# A nanobody against a cysteine-rich bacterial domain

A phenylalanine sits on a cysteine-rich loop in a Bacillales protein annotated as a cysteine-rich VLP domain-containing protein. Around it lies this target's binding site: loop backbone, acidic residues and a nonpolar helical patch. The binder is a nanobody, numbered sequentially along its chain. Every structure and outcome here is predicted rather than measured, and real binding may differ.

Target sequence: MSSKSQCKGCRDEYRVTDEQIDRILAAPMFQTDISVPNDVYERRLAECSGCPKFQYGTTCSICGCFVRIAAKYKDRACPKPGDSRWAKYA

Starting nanobody: QVQLVESGGGPVEAGGSLRLSCAASGRDFEYYRIAWFRQAPGKEREFLSVLIWLVDLTSIADSVKGRFTMSRDPAKITVYLQMNGLKPEDTAVYYCAAVRSLIASYRVPESEVDDWGQGTQVTVSS

Initially, the binder's CDR2 loop lies against target Val16, Gln20, Arg23 and Ile24, while CDR3 reaches from Met29 and Phe30 to the loop bearing Phe66. Each variant is made from, and compared with, the best design so far, called the working design.

## I103Y

Next to the starting design, the I103Y variant is predicted to bind the target better. In CDR3, Ile103 rests against target Cys65, Tyr73 and Arg76. Tyrosine keeps these partners, reaches Ile69 and Ala70, and hydrogen-bonds to Arg76 and, backbone to backbone, to Phe66. Although binder Ala104 leaves Phe66, a ring with a polar tip seems to suit this partly polar pocket. The variant becomes the working design.

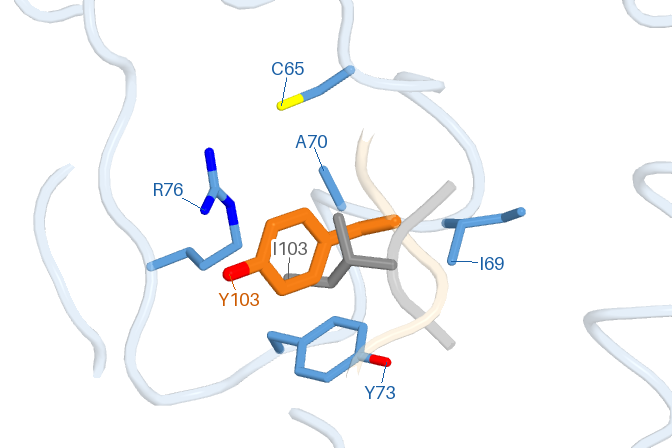
I103Y, with the old side chain in gray, the new one in orange, and target Cys65, Ile69, Ala70, Tyr73 and Arg76 in blue. In every panel, a dashed line is a polar contact in that particular model; the discussion ignores those that don't recur across predictions.

## V55F+T58N+S59H

Within the binder, V55F+T58N+S59H sharply decreases predicted affinity. In CDR2, Phe55 retains valine's contacts with target Gln20 and Ile24 but loses Arg23, and positions 58 and 59 no longer graze Asp12. The binder shifts, breaking the salt bridge from its Lys65 to Asp12. Added bulk may be responsible, but no single mutation can be blamed, and none is kept.

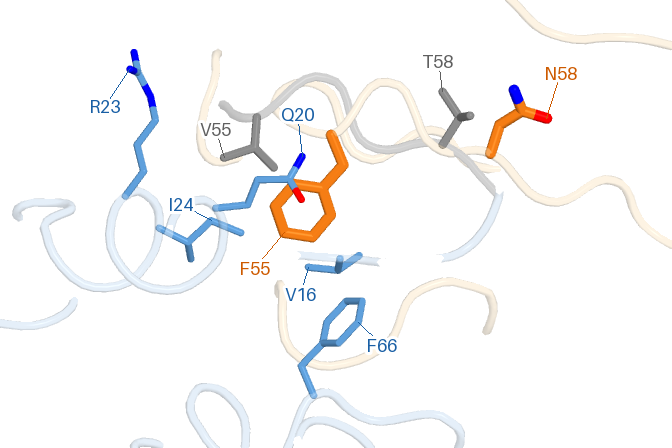
V55F and T58N near target Val16, Gln20, Arg23, Ile24 and Phe66.

## S59D

The modelled interaction of the S59D variant loses strength against the working design. Ser59 only brushes target Asp12, whereas aspartate lies against Tyr14. Binder Lys65 loses its salt bridge to Asp12, and binder Tyr106 leaves Glu13. Replacing serine appears to unsettle this acidic edge, with charge repulsion a possible contributor. Serine stays.

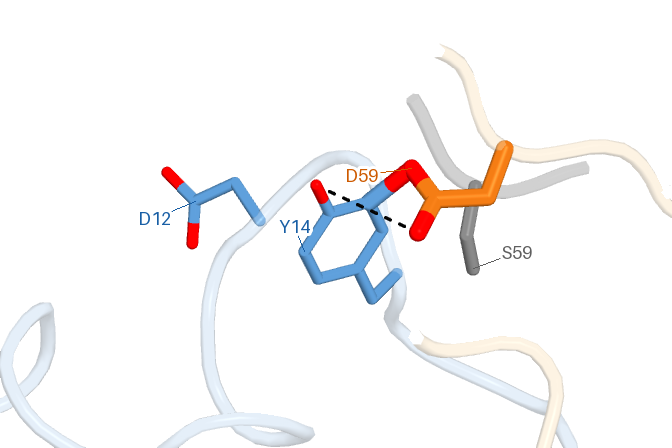
S59D beside target Asp12 and Tyr14.

## L57Y+L102F

As a result of L57Y+L102F, predicted affinity is gained. In CDR2, Tyr57 preserves leucine's packing against target Val16 and Phe66 while adding hydrogen bonds to the backbone of Asp12 and Glu13. In CDR3, Phe102 meets the same Ile24, Met29 and Phe30 as leucine, perhaps covering them more fully, and keeps the backbone hydrogen bond to Tyr73.

Binder Tyr103 adjusts, giving up Ile69 and its bonds to Phe66 and Arg76 for a bond to the Ala77 backbone. Either mutation could account for the gain, and both are carried forward.

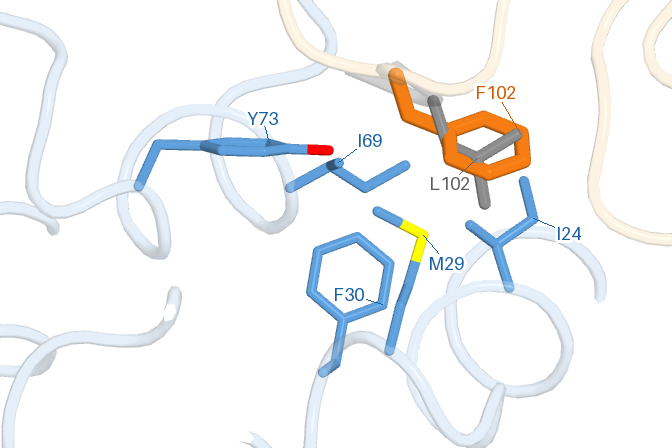
L102F among target Ile24, Met29, Phe30, Ile69 and Tyr73.

## V55A+R100V+Y103V

V55A+R100V+Y103V likely makes the nanobody a much looser binder than the working design. Ala55 loses target Arg23 and a backbone hydrogen bond to Gln20, and Val100 lacks arginine's slight touch on Met29. Val103 gives up Cys63, Ala70 and the bond to Ala77. Shortening these side chains together plausibly leaves the interface underfilled, and the variant is dropped.

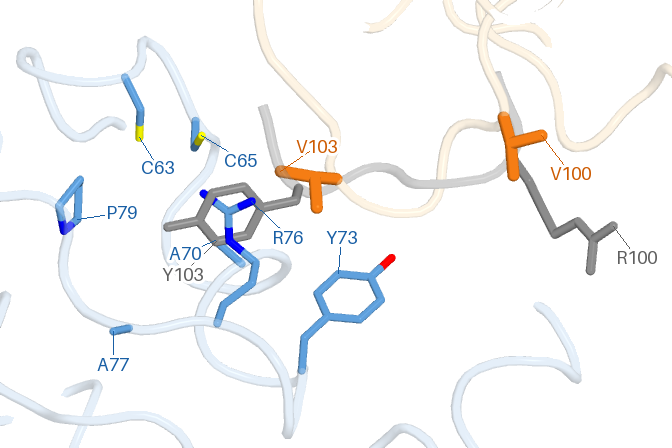
Y103V and R100V with target Cys63, Cys65, Ala70, Tyr73, Arg76, Ala77 and Pro79.

## S59G

Compared with the working design, the S59G variant is expected to bind far worse. Glycine removes only a glancing contact with target Asp12, yet binder Tyr57 trades its bonds to Asp12 and Glu13 for one to the Tyr14 backbone, and binder Tyr103 releases Ala77. Serine may help position CDR2, a job that flexible glycine would do poorly. Serine is retained.

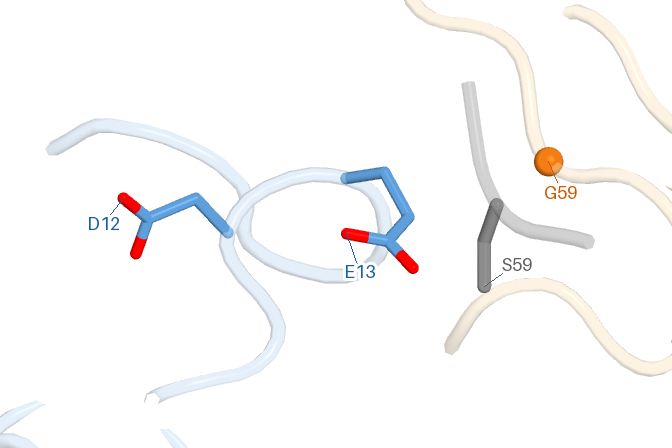
S59G near target Asp12 and Glu13.

## Y57L+E112D

The Y57L+E112D change greatly lowers computed affinity. Leu57 still meets target Val16 and Phe66 but has no hydroxyl to offer the Asp12 and Glu13 backbone. In CDR3, Asp112 keeps glutamate's charge but, being shorter, loses the salt bridge to target Arg76. Either loss could explain the result, and both mutations are discarded.

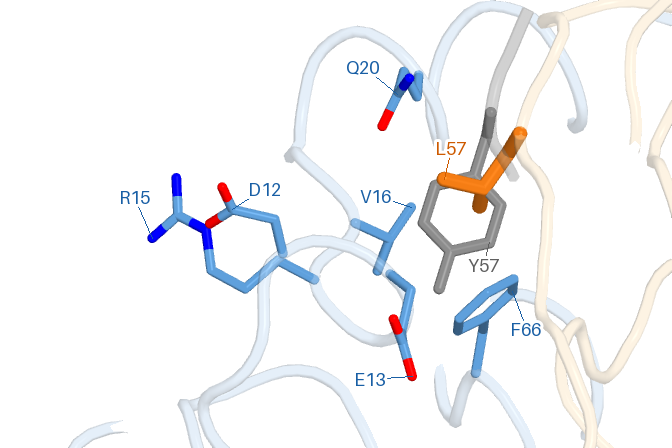
Y57L with target Asp12, Glu13, Arg15, Val16, Gln20 and Phe66.

## S101Q

The interaction made by the S101Q variant is predicted to be much weaker than the working design's. Ser101 skims target Tyr73 and Arg76, and glutamine skims only Tyr73. Next door, binder Phe102 moves off Ile24 and Phe30 onto Tyr73, while binder Tyr103 loses its bond to Ala77. A longer side chain here seems to disturb the neighboring rings, so serine remains.

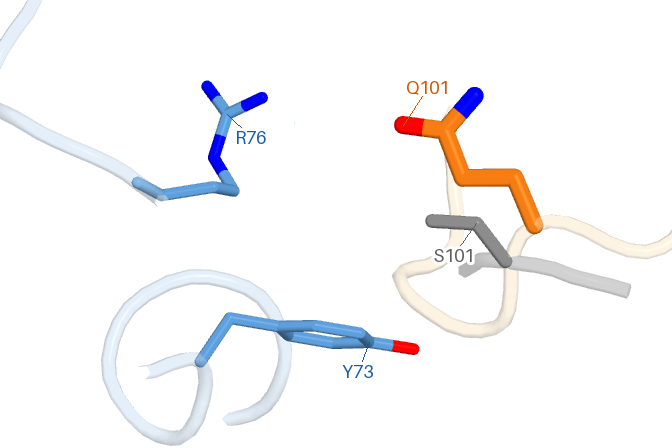
S101Q beside target Tyr73 and Arg76.

## L54F

With L54F, much of the predicted affinity is lost. In CDR2, Leu54 touches target Ile24 and hydrogen-bonds through its backbone to Arg23. Phenylalanine lies against both but loses that bond, and binder Tyr57 loses its bond to Asp12. Accommodating a ring against this helix may displace the binder's backbone. Leucine is kept.

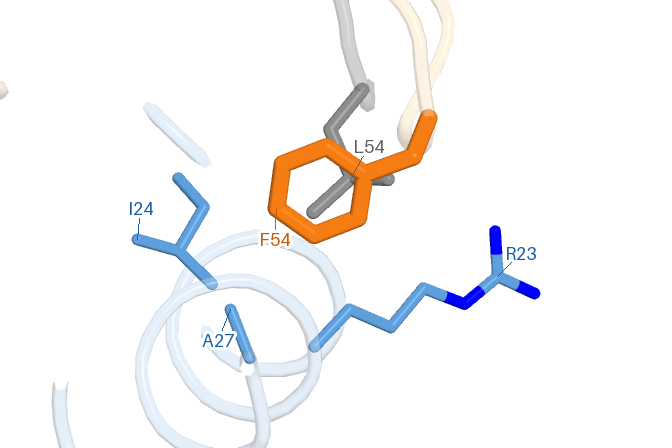
L54F against target Arg23, Ile24 and Ala27.

## I52Y

I52Y is expected to leave the nanobody a far looser binder than the working design. In CDR2, tyrosine keeps isoleucine's contact with target Ile24 and adds Phe66, but binder Leu54 comes off Ile24. Crowding is possible, although the contacts hardly explain so large a loss. The mutation is set aside.

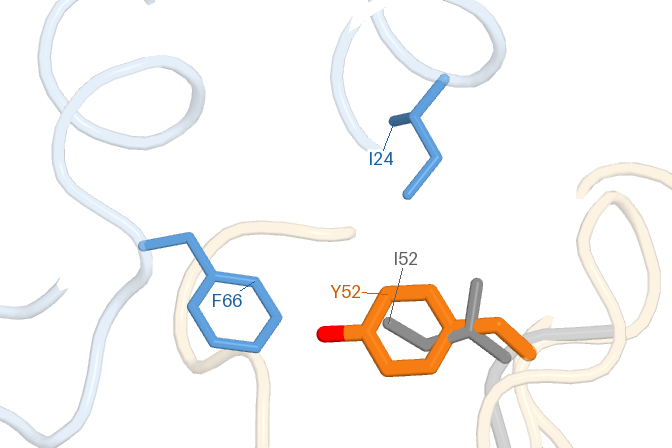
I52Y with target Ile24 and Phe66.

## Y57L+Y103I+A104G

Beside the working design, the Y57L+Y103I+A104G variant binds far worse in the prediction. Leu57 forfeits the bonds to target Asp12 and Glu13. Ile103 gains a backbone bond to Phe66 but loses Cys63, Ala70 and Ala77, while Gly104, like alanine, only grazes the cysteine-rich loop. The result fits a role for both tyrosines, though glycine's flexibility may contribute. The working design stands.

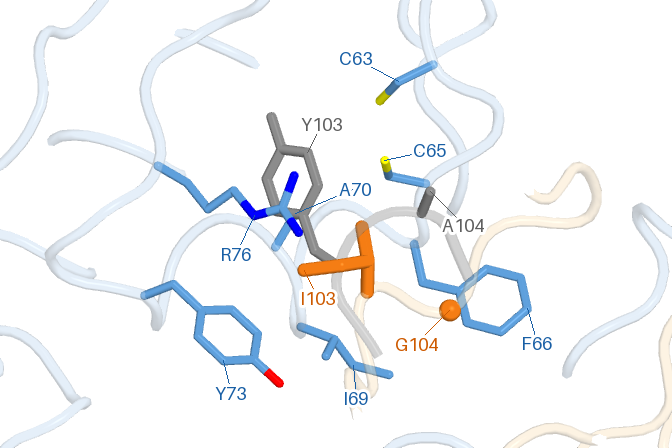
Y103I and A104G with target Cys63, Cys65, Phe66, Ile69, Ala70, Tyr73 and Arg76.

## S59L

The S59L change causes a large decrease in modelled affinity. Leucine exchanges serine's light touch on target Asp12 for packing against Tyr14, and the binder shifts. Its Tyr57 loses the bond to Asp12 and its Tyr106 leaves Glu13. Since acidic, nonpolar and absent side chains all fare worse here, serine's small size and hydroxyl may both matter. It stays.

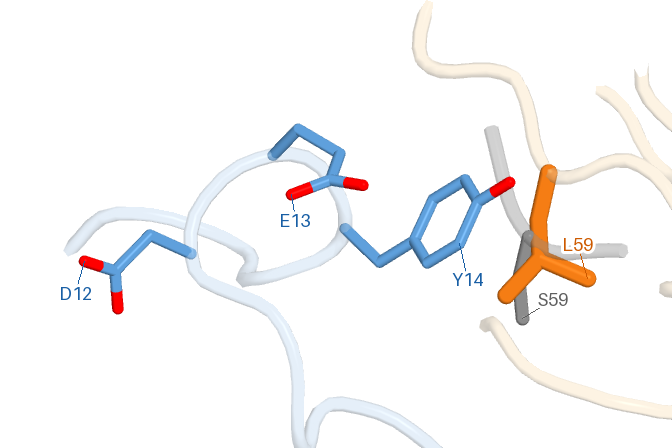
S59L near target Asp12, Glu13 and Tyr14.

## S101K+Y103F

The computed interaction of the S101K+Y103F variant loses considerable strength against the working design. Lys101 reaches beyond serine to form a salt bridge with target Asp75, but binder Glu112 loses its own with Arg76. Phe103, lacking the hydroxyl, loses the Ala77 bond and retains only Tyr73 and Arg76. The new charge pair apparently cannot compensate, and neither mutation is adopted.

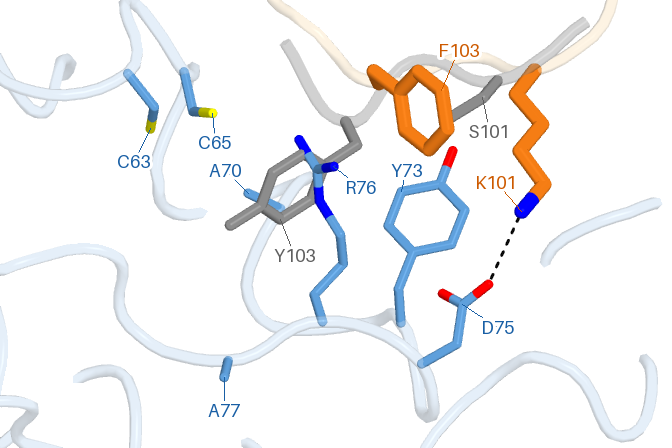
Y103F and S101K with target Cys63, Cys65, Ala70, Tyr73, Asp75, Arg76 and Ala77.

## R100F+A104N+Y106L

Through R100F+A104N+Y106L, all in CDR3, the binder gains predicted affinity. Phe100 packs against target Met29, which arginine scarcely reached, and Asn104 turns alanine's fleeting contact into a hydrogen bond with the Cys63 backbone. Leu106 gives up tyrosine's contacts with Glu13, Thr59 and Cys60 but keeps Phe66 and the backbone pairing with Gly64.

A ring suits methionine's nonpolar side chain, and an amide suits exposed backbone, but the individual contributions are unresolved. This variant becomes the working design.

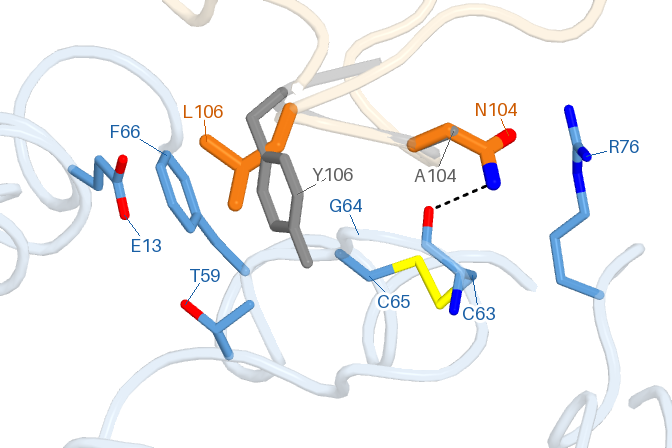
Y106L and A104N with target Glu13, Thr59, Cys63, Gly64, Cys65, Phe66 and Arg76.

## F100P+E112Y

F100P+E112Y likely makes the nanobody a much looser binder than the working design. The mutations remove the ring against target Met29 and the charge paired with Arg76, and proline may also distort CDR3. The variant cannot be placed reliably on the target, so its contacts are unknown. It is not retained.

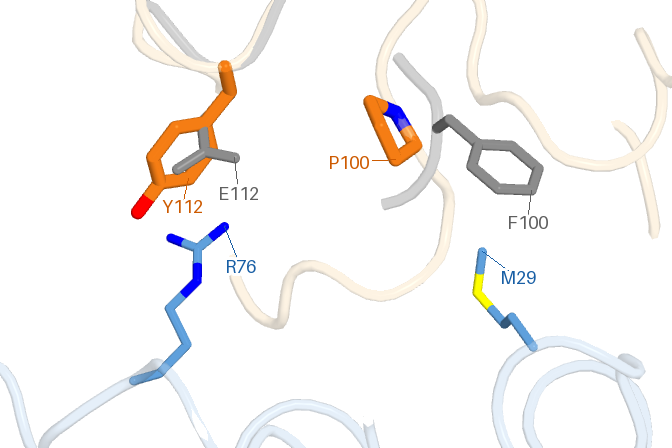
E112Y and F100P near target Met29 and Arg76, with the variant laid onto the working design's pose.

## L54Y+Y57I+Y103W

Relative to the working design, the L54Y+Y57I+Y103W variant is predicted to bind far worse. Tyr54 loses target Ile24 and the backbone bond to Arg23. Ile57 keeps Val16 and adds Gln20 but loses Arg15, Phe66 and the bond to Glu13. Trp103 extends to target Trp86 yet drops the Ala77 bond, and binder Arg107 releases the Ser61 and Ile62 backbone. The new packing seems a poor exchange for these hydrogen bonds, and the variant is dropped.

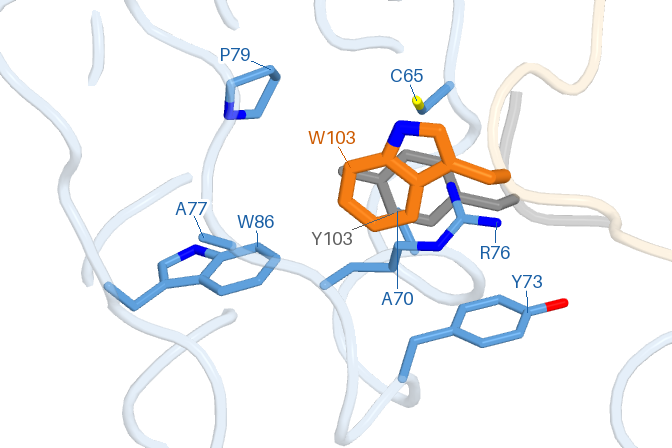
Y103W with target Cys65, Ala70, Tyr73, Arg76, Ala77, Pro79 and Trp86.

## What the target asks of a binder

The best design carries L57Y+R100F+L102F+I103Y+A104N+Y106L. Its interface is modelled with confidence, and it is predicted to bind far better than the starting nanobody.

Final sequence: QVQLVESGGGPVEAGGSLRLSCAASGRDFEYYRIAWFRQAPGKEREFLSVLIWLVDYTSIADSVKGRFTMSRDPAKITVYLQMNGLKPEDTAVYYCAAVFSFYNSLRVPESEVDDWGQGTQVTVSS

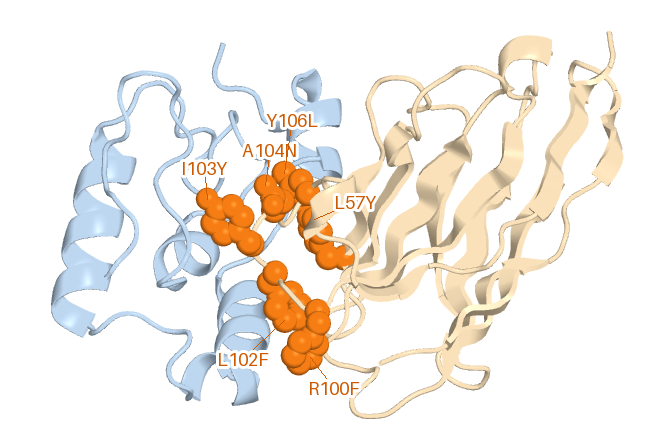
The whole final complex, with the target in pale blue, the binder in pale orange, and side chains that differ from the start as orange spheres.

The predictions favor tyrosines that both pack and hydrogen-bond: binder Tyr103 among target Cys65, Ala70, Tyr73 and Arg76, bonded to Ala77, and binder Tyr57 against Val16 and Phe66, bonded to Glu13. Only Tyr103 shows its benefit as a lone mutation. The target's Ile24, Met29 and Phe30 accept phenylalanines at binder positions 100 and 102, while aliphatic residues at 52, 54 and 55 suit the helix bearing Ile24.

The target's backbone from Ser61 to Phe66 offers hydrogen bonds, taken up by binder Asn104, Ser105, Leu106 and Arg107. Salt bridges join binder Glu112 to target Arg76 and binder Lys65 to target Glu13.

The predictions argue against rings at binder positions 52 and 54 and against replacing Ser59 or lengthening Ser101, although both serines make little contact. Less directly, they discourage removing either tyrosine's hydroxyl or shortening Glu112. On this surface, a new contact appears worthwhile only if it costs little of the surrounding fit.